# An antibody Fv against CowN, mutation by mutation

The binder covers two helical stretches and an adjoining loop on CowN, the N(2)-fixation sustaining protein. The surface is mixed, with small alanines and serines around the loop, a group of aromatic side chains, and both acidic and basic residues along the helices.

The target sequence is: MSQAAVKIDRYITFEGIECDEQARRVLDCIRDCIEAPEASSWSAYFERKLDEITRMGQDELFVVGSQVNYIRALFEHHGHREGLDLLDRIEDECC

The starting Fv is: VH: QVQLVQSGAEVKKPGASVKVSCKAFGYTFGSYLIHWVRQAPGQGLEWVGWISAKRGTTNYAQKFQGRVTMTRDTSISTAYMELSRLRSDDTAVYYCARPDDDMLGLAIWGQGTMVTVSS VL: DIQMTQSPSSVSASVGDRVTIACRASESVDDLLNWYQQRPGKAPQLLIYLASTLQSGVPSRFSGSGSGTDFTLTINSLQPEDFATYYCQQDRGDGLTFGGGTKLEIK

The predicted pose of the binder on its target:
């Protein structure tokens, strides 16, 4: 099975813009983890996912929201506290 | 169709080596890890390790450190597992497997390669 | 290494029964727990990932629950095709381990 490209229209609001920016920051935290010198099974998975977002023009907030459990595991594995805090906020306020 | 096809059965003597191949079809080979899992007759599943098809980096279960080598050839979308200094308790079916698109669970499995080690 | 312990090692049950299989991890694996079914002579098949999410095409009579260290697989209204061995497996990112398996025999 393959993931279809997803574009989600949402009302443009101040909160909606903030959520998109937070999702982008979560993706940056993911990059920090996969670029770390210690390889893991997460590195290959998320390397592919980040490439797909860019190549297919996927909605970043939707991707983050649909991958929360794996993203949390990645951040916990790497001890990435900023990422965990951002993810919790997105989960509570944007999804 | 996404598929992993493995090389045929092998019979080896103790002390020899075996190299099993796993050819990928229907997807971008470099996008996924390839895991190797074995199963001795009548026994459970045992993870051997994984290789990154893209980078060639590996992670081996501690039990196999020093005896297993995983490689791949991206030009023919094929992963390999070589196990050296074989002994009778290495007799098993060896599977290659990869995760699905959206999770780390091993959703795609090869058909298995029986390796028999006997004198 | 995280050790995975399954119980029971085997169970006999009748068509229509409810069967529950337990899996315990030696340390927390959060919800990063998968279940596989293996029919005789076949490769394993993924049933459940993230402890409770059914893989596409898996019948709804299968369900998973748990988090942390204690997990269960439940089969409601057992069918003849459910004769198989079931394995739990963790992947917290630093290596996989499987449980010892639970063989389900249909009476």
């Amino acid at each position: 099975m393959s993931q279809a490209a997803v574009k989600i229209d949402r009302y443009i609001t101040f909160e909606g813009i903030e959520c998109d920016e937070q999702a982008r920051r979560v993706l940056d935290c993911i990059r920090d983890c996969i670029e770390a010198p210690e390889a893991s099974s997460w590195s290959a998975y998320f390397e592919r996912k980040l490439d797909e977002i860019t190549r297919m023009g996927q909605d970043e907030l939707f991707v983050v929201g649909s991958q929360v459990n794996y993203i949390r595991a990645l951040f916990e594995h790497h001890g990435h506290r900023e990422g965990l805090d951002l993810l919790d906020r997105i989960e509570d306020e944007c999804c | 169709q996404v598929q992993l096809v493995q090389s045929g059965a092998e019979v080896k003597k103790p002390g020899a080596s075996v190299k099993v191949s796993c050819k990928a079809f229907g997807y971008t080979f470099g996008s996924y890890l390839i895991h190797w899992v074995r199963q001795a007759p009548g026994q459970g599943l045992e993870w051997v390790g994984w290789i990154s098809a893209k980078r060639g980096t590996t992670n081996y279960a501690q039990k196999f450190q020093g005896r297993v080598t995983m490689t791949r050839d991206t030009s023919i979308s094929t992963a390999y597992m070589e196990l050296s200094r074989l002994r009778s308790d290495d007799t098993a079916v060896y599977y290659c497997a990869r995760p699905d698109d959206d999770m780390l669970g091993l959703a795609i499995w090869g058909q298995g390669t029986m390796v028999t080690v006997s004198s | 290494d995280i050790q995975m312990t399954q119980s029971p090692s085997s169970v006999s049950a009748s068509v229509g029964d409810r069967v529950t299989i337990a899996c315990r991890a030696s340390e927390s694996v959060d919800d990063l727990l998968n279940w596989y079914q293996q029919r005789p002579g076949k490769a394993p098949q993924l049933l459940i990932y993230l402890a409770s999410t059914l893989q596409s095409g898996v019948p709804s009579r299968f369900s998973g629950s748990g988090s942390g260290t204690d997990f269960t697989l439940t089969i409601n209204s057992l069918q003849p095709e459910d004769f198989a061995t079931y394995y739990c497996q963790q992947d917290r990112g630093d290596g996989l381990t499987f449980g010892g398996g639970t063989k389900l025999e249909i009476k």

Binder residues carry HC or LC, for heavy or light chain, and residues without a chain label belong to CowN. Numbering is sequential along each chain and follows no antibody scheme. Each round mutates the parent, meaning the best design so far, and is judged against it. All structures and effects on binding here come from computation, not experiment.

## Round 1: HC L to Y at position 104

HC L104, in CDR-H3, lies against target W42 and Y45 and makes a backbone hydrogen bond to Y70. In predicted binding, the tyrosine variant is severely impaired. It has no reliable bound pose, so I can only infer that the larger ring fits poorly among the target's aromatics. Leucine stays.

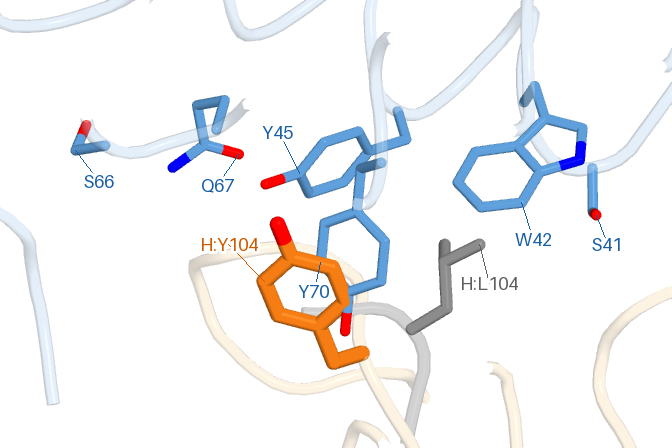
HC L to Y at position 104, overlaid on the parent's pose, with the old side chain gray, the new one orange and target residues including W42, Y45 and Y70 blue. Each close-up shows one of several predicted models, with close polar atoms joined by dashes; the description keeps to bonds found in a majority of the models.

## Round 2: HC L to G at position 104

Glycine removes the side chain that meets target W42 and Y45. This variant is predicted to be strongly affinity-lowering and is dropped. Again no dependable pose emerges. Taken with the tyrosine result, this suggests a space that needs filling but has limited room.

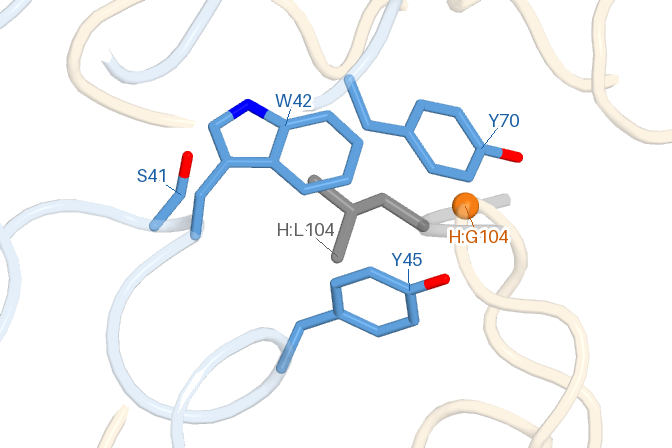
HC L to G at position 104, with target W42, Y45 and Y70.

## Round 3: LC D to K at position 91

LC D91, in CDR-L3, only grazes target S41 and W42. The calculation predicts that lysine weakens binding, so aspartate remains. The variant cannot be placed with confidence. Reversed charge or added length may disturb the loop, but such light contacts do not settle the cause.

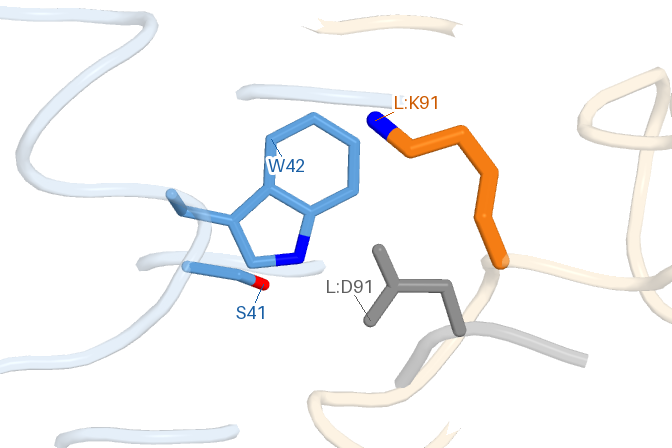
LC D to K at position 91, beside target S41 and W42.

## Round 4: LC D to Y at position 30

LC D30, in CDR-L1, holds its negative charge close to that of target E76. With tyrosine, predicted binding goes up sharply, and this variant becomes the parent. LC Y30 rests against N69, R72 and E76 and hydrogen-bonds to E76. The gain probably has two sources: a repulsion disappears, and a neutral ring covers part of the helix while offering the carboxylate a donor.

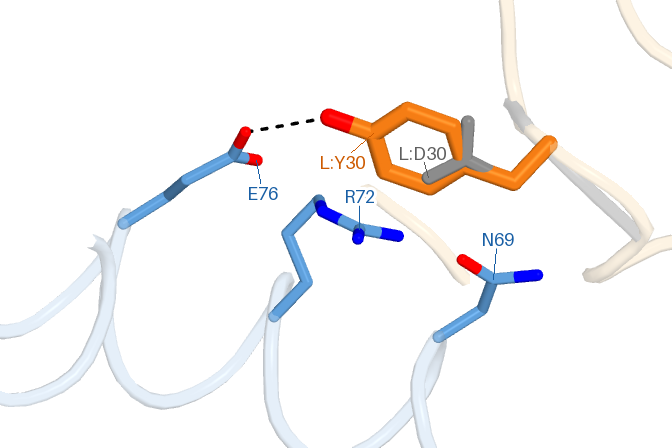
LC D to Y at position 30, with the earlier binder laid onto the variant's pose beside target N69, R72 and E76.

## Round 5: LC L to W at position 32 and LC D to E at position 94

LC L32 touches target N69 and Y70. LC D94 contacts S40 and W42 and hydrogen-bonds to S41, including its backbone. Modelled affinity falls far below the parent's, and neither mutation is kept. No trustworthy pose results. Both side chains grow, so crowding is plausible, but either could be responsible.

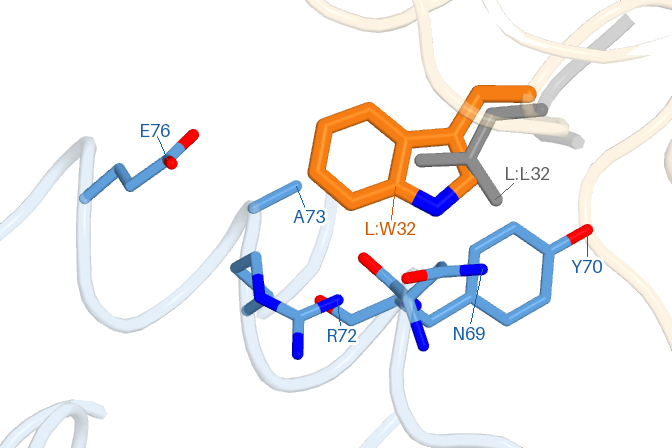
LC L to W at position 32, overlaid on the parent's pose near target N69, Y70 and A73.

## Round 6: LC G to H at position 95

LC G95, in CDR-L3, has no persistent contact with CowN. In computed binding, the histidine variant is essentially unchanged, and the parent stands. Histidine finds no lasting partner either, which fits a position lying outside the interface.

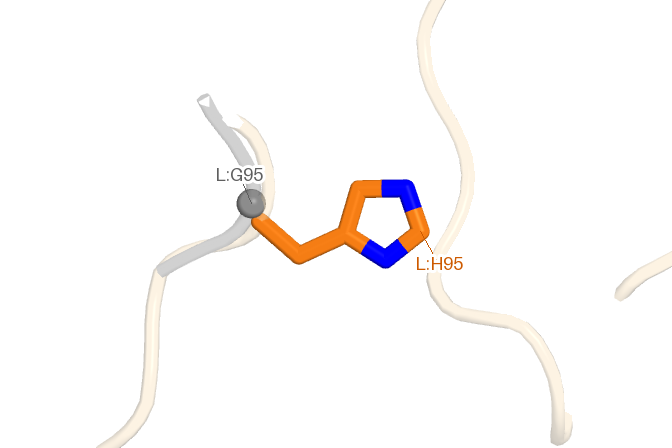
LC G to H at position 95, with no target residue near enough to draw.

## Round 7: HC G to Y at position 105

HC G105 follows the CDR-H3 leucine and just brushes target Y70. The tyrosine variant is classed as strongly affinity-lowering in the prediction, so glycine stays. There is no convincing pose to inspect. The loop may need glycine's backbone freedom, or it may simply lack room for a ring.

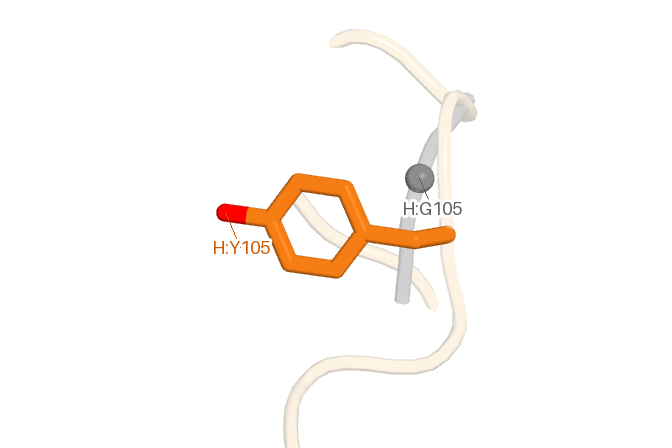
HC G to Y at position 105, with no target residue within drawing range.

## Round 8: LC R to H at position 92

LC R92, in CDR-L3, forms a salt bridge with target E76. Histidine is predicted to weaken binding and is set aside. It makes a hydrogen bond to E76 in place of the bridge, and LC Y30 loses its packing against that glutamate. A shorter, mostly neutral side chain probably serves this acidic site less well.

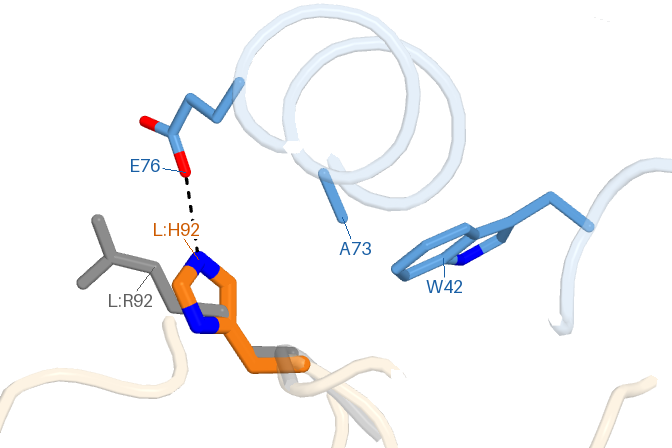
LC R to H at position 92, with target W42, A73 and E76.

## Round 9: HC W to T at position 50 and HC D to W at position 100

HC W50, in CDR-H2, covers target A39 and S40, while HC D100 has only marginal contact with R48. Expected binding goes down steeply, and the pair is discarded. Neither new residue engages CowN consistently. Contacts appear elsewhere, with A39, S41 and H77, but HC L104 loses its backbone bond to Y70 and LC R92 its salt bridge. This suggests a shifted interface, which I cannot assign to either mutation alone.

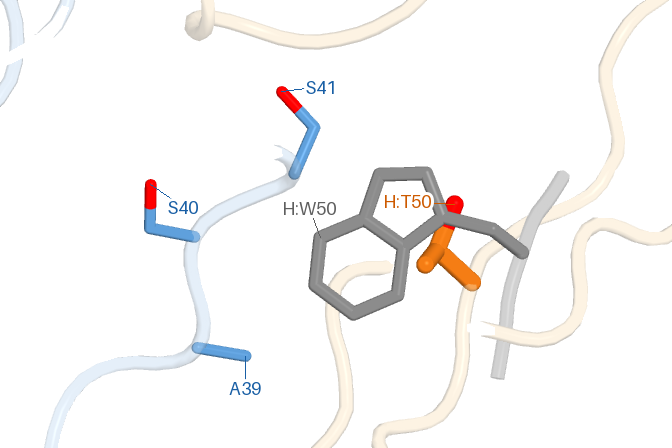
HC W to T at position 50, by target A39, S40 and S41.

## Round 10: HC M to F at position 103

HC M103, in CDR-H3, leans on target Y70. With phenylalanine, predicted affinity increases over the parent's, and the mutation is carried forward. The new ring meets the same tyrosine. It may sit there more comfortably than flexible methionine, though the contacts themselves do not explain the gain.

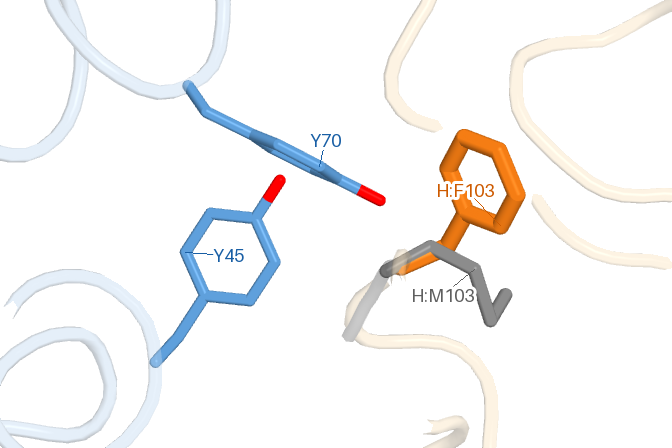
HC M to F at position 103, with target Y45 and Y70.

## Round 11: LC G to H at position 95

LC G95 still has no stable partner on CowN, and histidine now enters a parent carrying HC F103. This time modelled binding is impaired, so glycine remains. Histidine again makes no regular contact, but HC D100 loses a backbone bond to R48 and LC D94 its packing on S40. The effect looks indirect and may depend on the background.

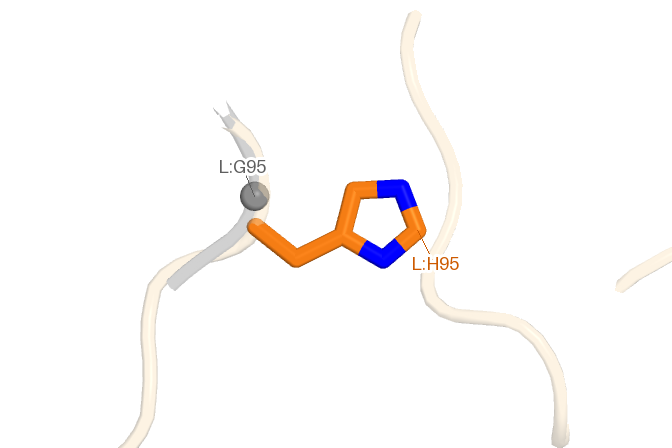
LC G to H at position 95, with no target residue close enough to show.

## Round 12: HC S to Y at position 31 and HC T to K at position 57

HC S31, in CDR-H1, lies against target R48 and makes a backbone hydrogen bond to it. HC T57 skims A39. The pair is predicted to be affinity-lowering and is not retained. HC K57 now packs against A39, and HC Y31 touches R48 without the hydrogen bond. Meanwhile HC R55 loses its contact with A39 and its bonds to the backbone of I34 and A36. These losses plausibly outweigh the added packing.

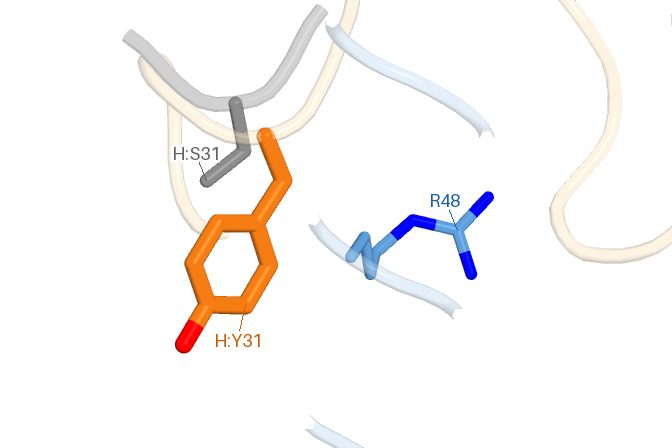
HC S to Y at position 31, next to target R48.

## Round 13: HC L to Y at position 33 and LC L to N at position 32

HC L33 contacts target S41, and LC L32 sits against N69 and Y70. The calculation predicts much weaker binding, so both leucines stay. HC Y33 reaches S40, S41 and A44 and bonds to the S40 backbone. LC N32 bonds to the N69 backbone but gives up Y70. Elsewhere, HC R55 comes away from A39 and LC D94 from S40. New hydrogen bonds may not repay the lost packing, since polar groups must shed water to form them.

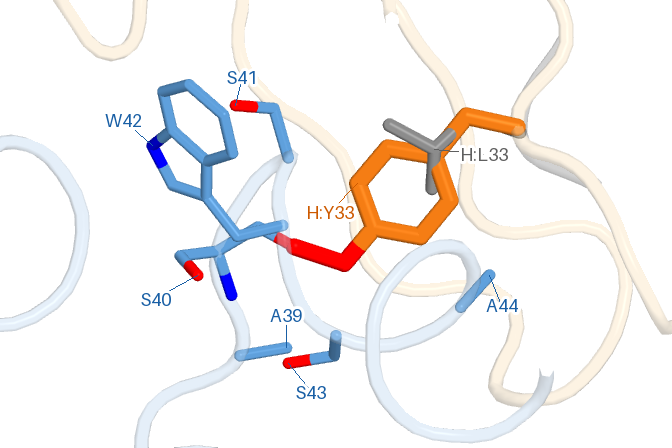
HC L to Y at position 33, with target residues A39 through A44.

## Round 14: HC D to A at position 101 and LC D to I at position 94

HC D101 makes a backbone bond to target R48. LC D94 hydrogen-bonds to S41 and touches S40, W42 and H77. Computed binding goes down, and the parent is kept. HC A101 preserves the backbone bond, whereas LC I94 retains only the H77 contact. Losing the polar links to S41 is a likely cost, but HC S31 and HC D100 also lose interactions with R48, and the two mutations are not separated.

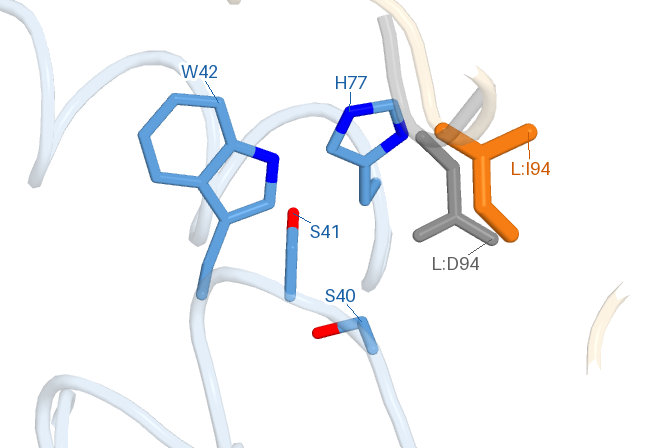
LC D to I at position 94, among target S40, S41, W42 and H77.

## Round 15: HC F to N at position 103 and LC T to S at position 53

HC F103 rests on target Y70, while LC T53, in CDR-L2, has no sustained target contact. Predicted affinity rises above the parent's, and both mutations are carried forward. HC N103 still meets Y70, and LC S53 remains unengaged. HC T57 gains a bond to the A39 backbone and LC D31 packs against N69, although LC D94 leaves S40. A small resettling may explain the gain, with neither mutation creditable alone. Position 103 evidently does not require a ring.

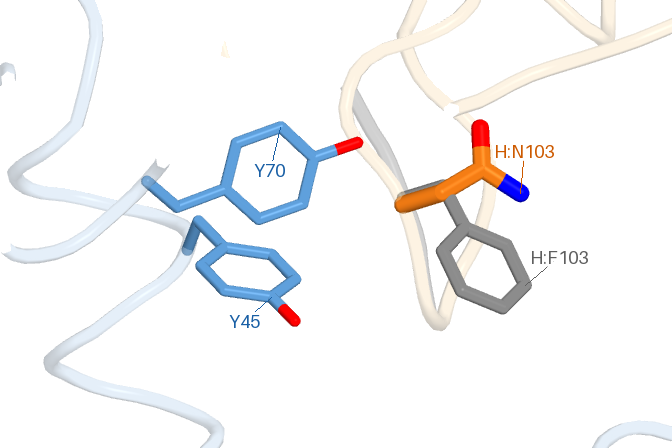
HC F to N at position 103, with target Y45 and Y70.

## Round 16: LC R to Y at position 92

LC R92 still pairs its charge with target E76. The tyrosine variant is impaired in predicted binding, so arginine stays. LC Y92 contacts A73 and E76 and hydrogen-bonds to the latter, but the salt bridge is gone, along with other contacts that include LC Y30's packing on E76. As with histidine, a hydrogen bond seems an incomplete substitute for the charge pair.

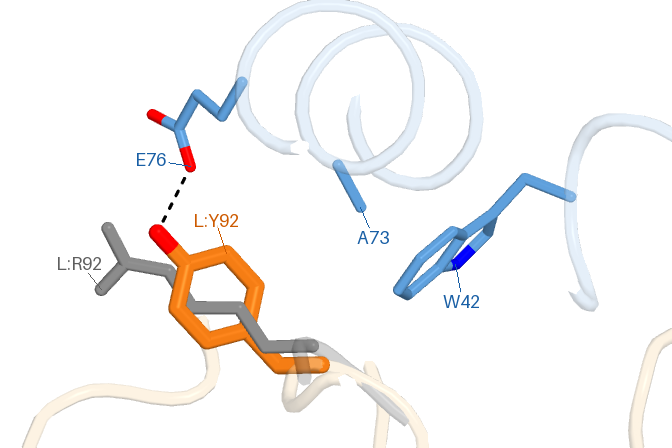
LC R to Y at position 92, near target W42, A73 and E76.

## Round 17: HC S to Y at position 31 and LC Y to K at position 30

HC S31 holds target R48 through packing and a backbone bond, and LC Y30 spans N69, R72 and E76. The variant is computed to be strongly affinity-lowering and is dropped. HC Y31 trades the R48 bond for one to D51, and HC R55 again loses contacts with the target loop. LC K30 forms a salt bridge to E76 but lacks the ring's packing. Charge alone may not replace that coverage, though both mutations could contribute.

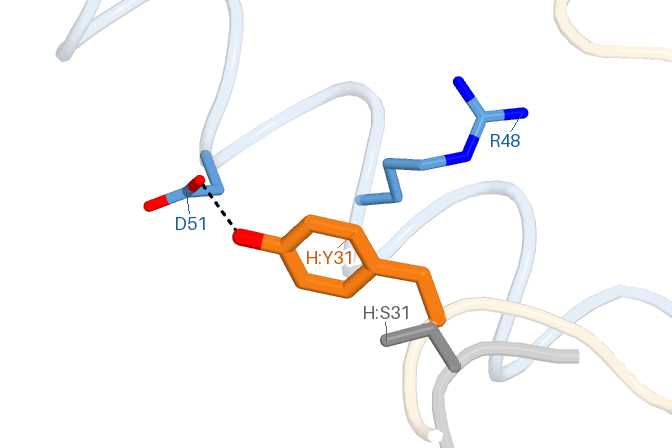
HC S to Y at position 31, with target R48 and D51.

## Round 18: HC L to I at position 104 and LC G to Y at position 93

In this parent HC L104 contacts target Y45 and Y70, with a backbone bond to Y70, and LC G93 lightly touches S41 and W42. The pair is predicted to leave binding about the same, so the parent stands. HC I104 keeps leucine's contacts and adds W42, which LC Y93 only grazes. HC D102 and LC D94 each lose a backbone bond, while the latter gains packing on S41. Isoleucine probably fills the same space, although offsetting effects remain possible.

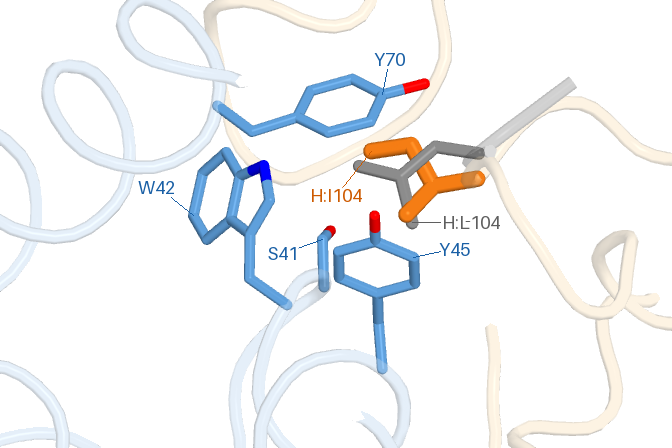
HC L to I at position 104, among target W42, Y45 and Y70.

## The top-ranked design and what CowN asks of a binder

The round 15 variant ranks highest, with predicted binding far better than the start. Its net changes are LC D to Y at position 30, HC M to N at position 103 and LC T to S at position 53.

Its sequence is: VH: QVQLVQSGAEVKKPGASVKVSCKAFGYTFGSYLIHWVRQAPGQGLEWVGWISAKRGTTNYAQKFQGRVTMTRDTSISTAYMELSRLRSDDTAVYYCARPDDDNLGLAIWGQGTMVTVSS VL: DIQMTQSPSSVSASVGDRVTIACRASESVYDLLNWYQQRPGKAPQLLIYLASSLQSGVPSRFSGSGSGTDFTLTINSLQPEDFATYYCQQDRGDGLTFGGGTKLEIK

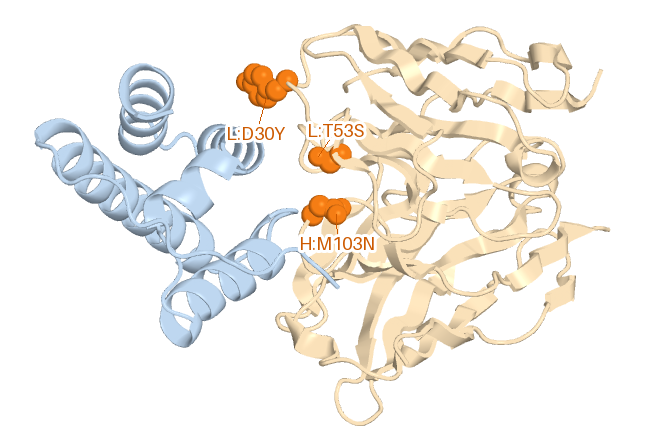
The whole final complex, with CowN pale blue, the binder pale orange and the side chains that differ from the start as orange spheres.

At the target's aromatic patch of W42, Y45 and Y70, the predictions favor a medium aliphatic side chain at HC 104, with glycine beside it at HC 105. HC 103 is more permissive, since methionine, phenylalanine and asparagine all reach Y70. Around E76, they favor tyrosine at LC 30 for packing and a hydrogen bond, and arginine at LC 92 for the salt bridge.

The evidence elsewhere comes largely from paired mutations and is less certain. It favors keeping HC W50 and LC D94 against the target loop, a small serine at HC 31 beside R48, and leucines at HC 33 and LC 32.

The predictions disfavor an acid at LC 30 facing E76, loss of the positive charge at LC 92, lysine at LC 91, tyrosine or glycine at HC 104, and a bulky ring at HC 105. They also caution against counting a new hydrogen bond as a gain when existing packing or a charge pair is lost to make it.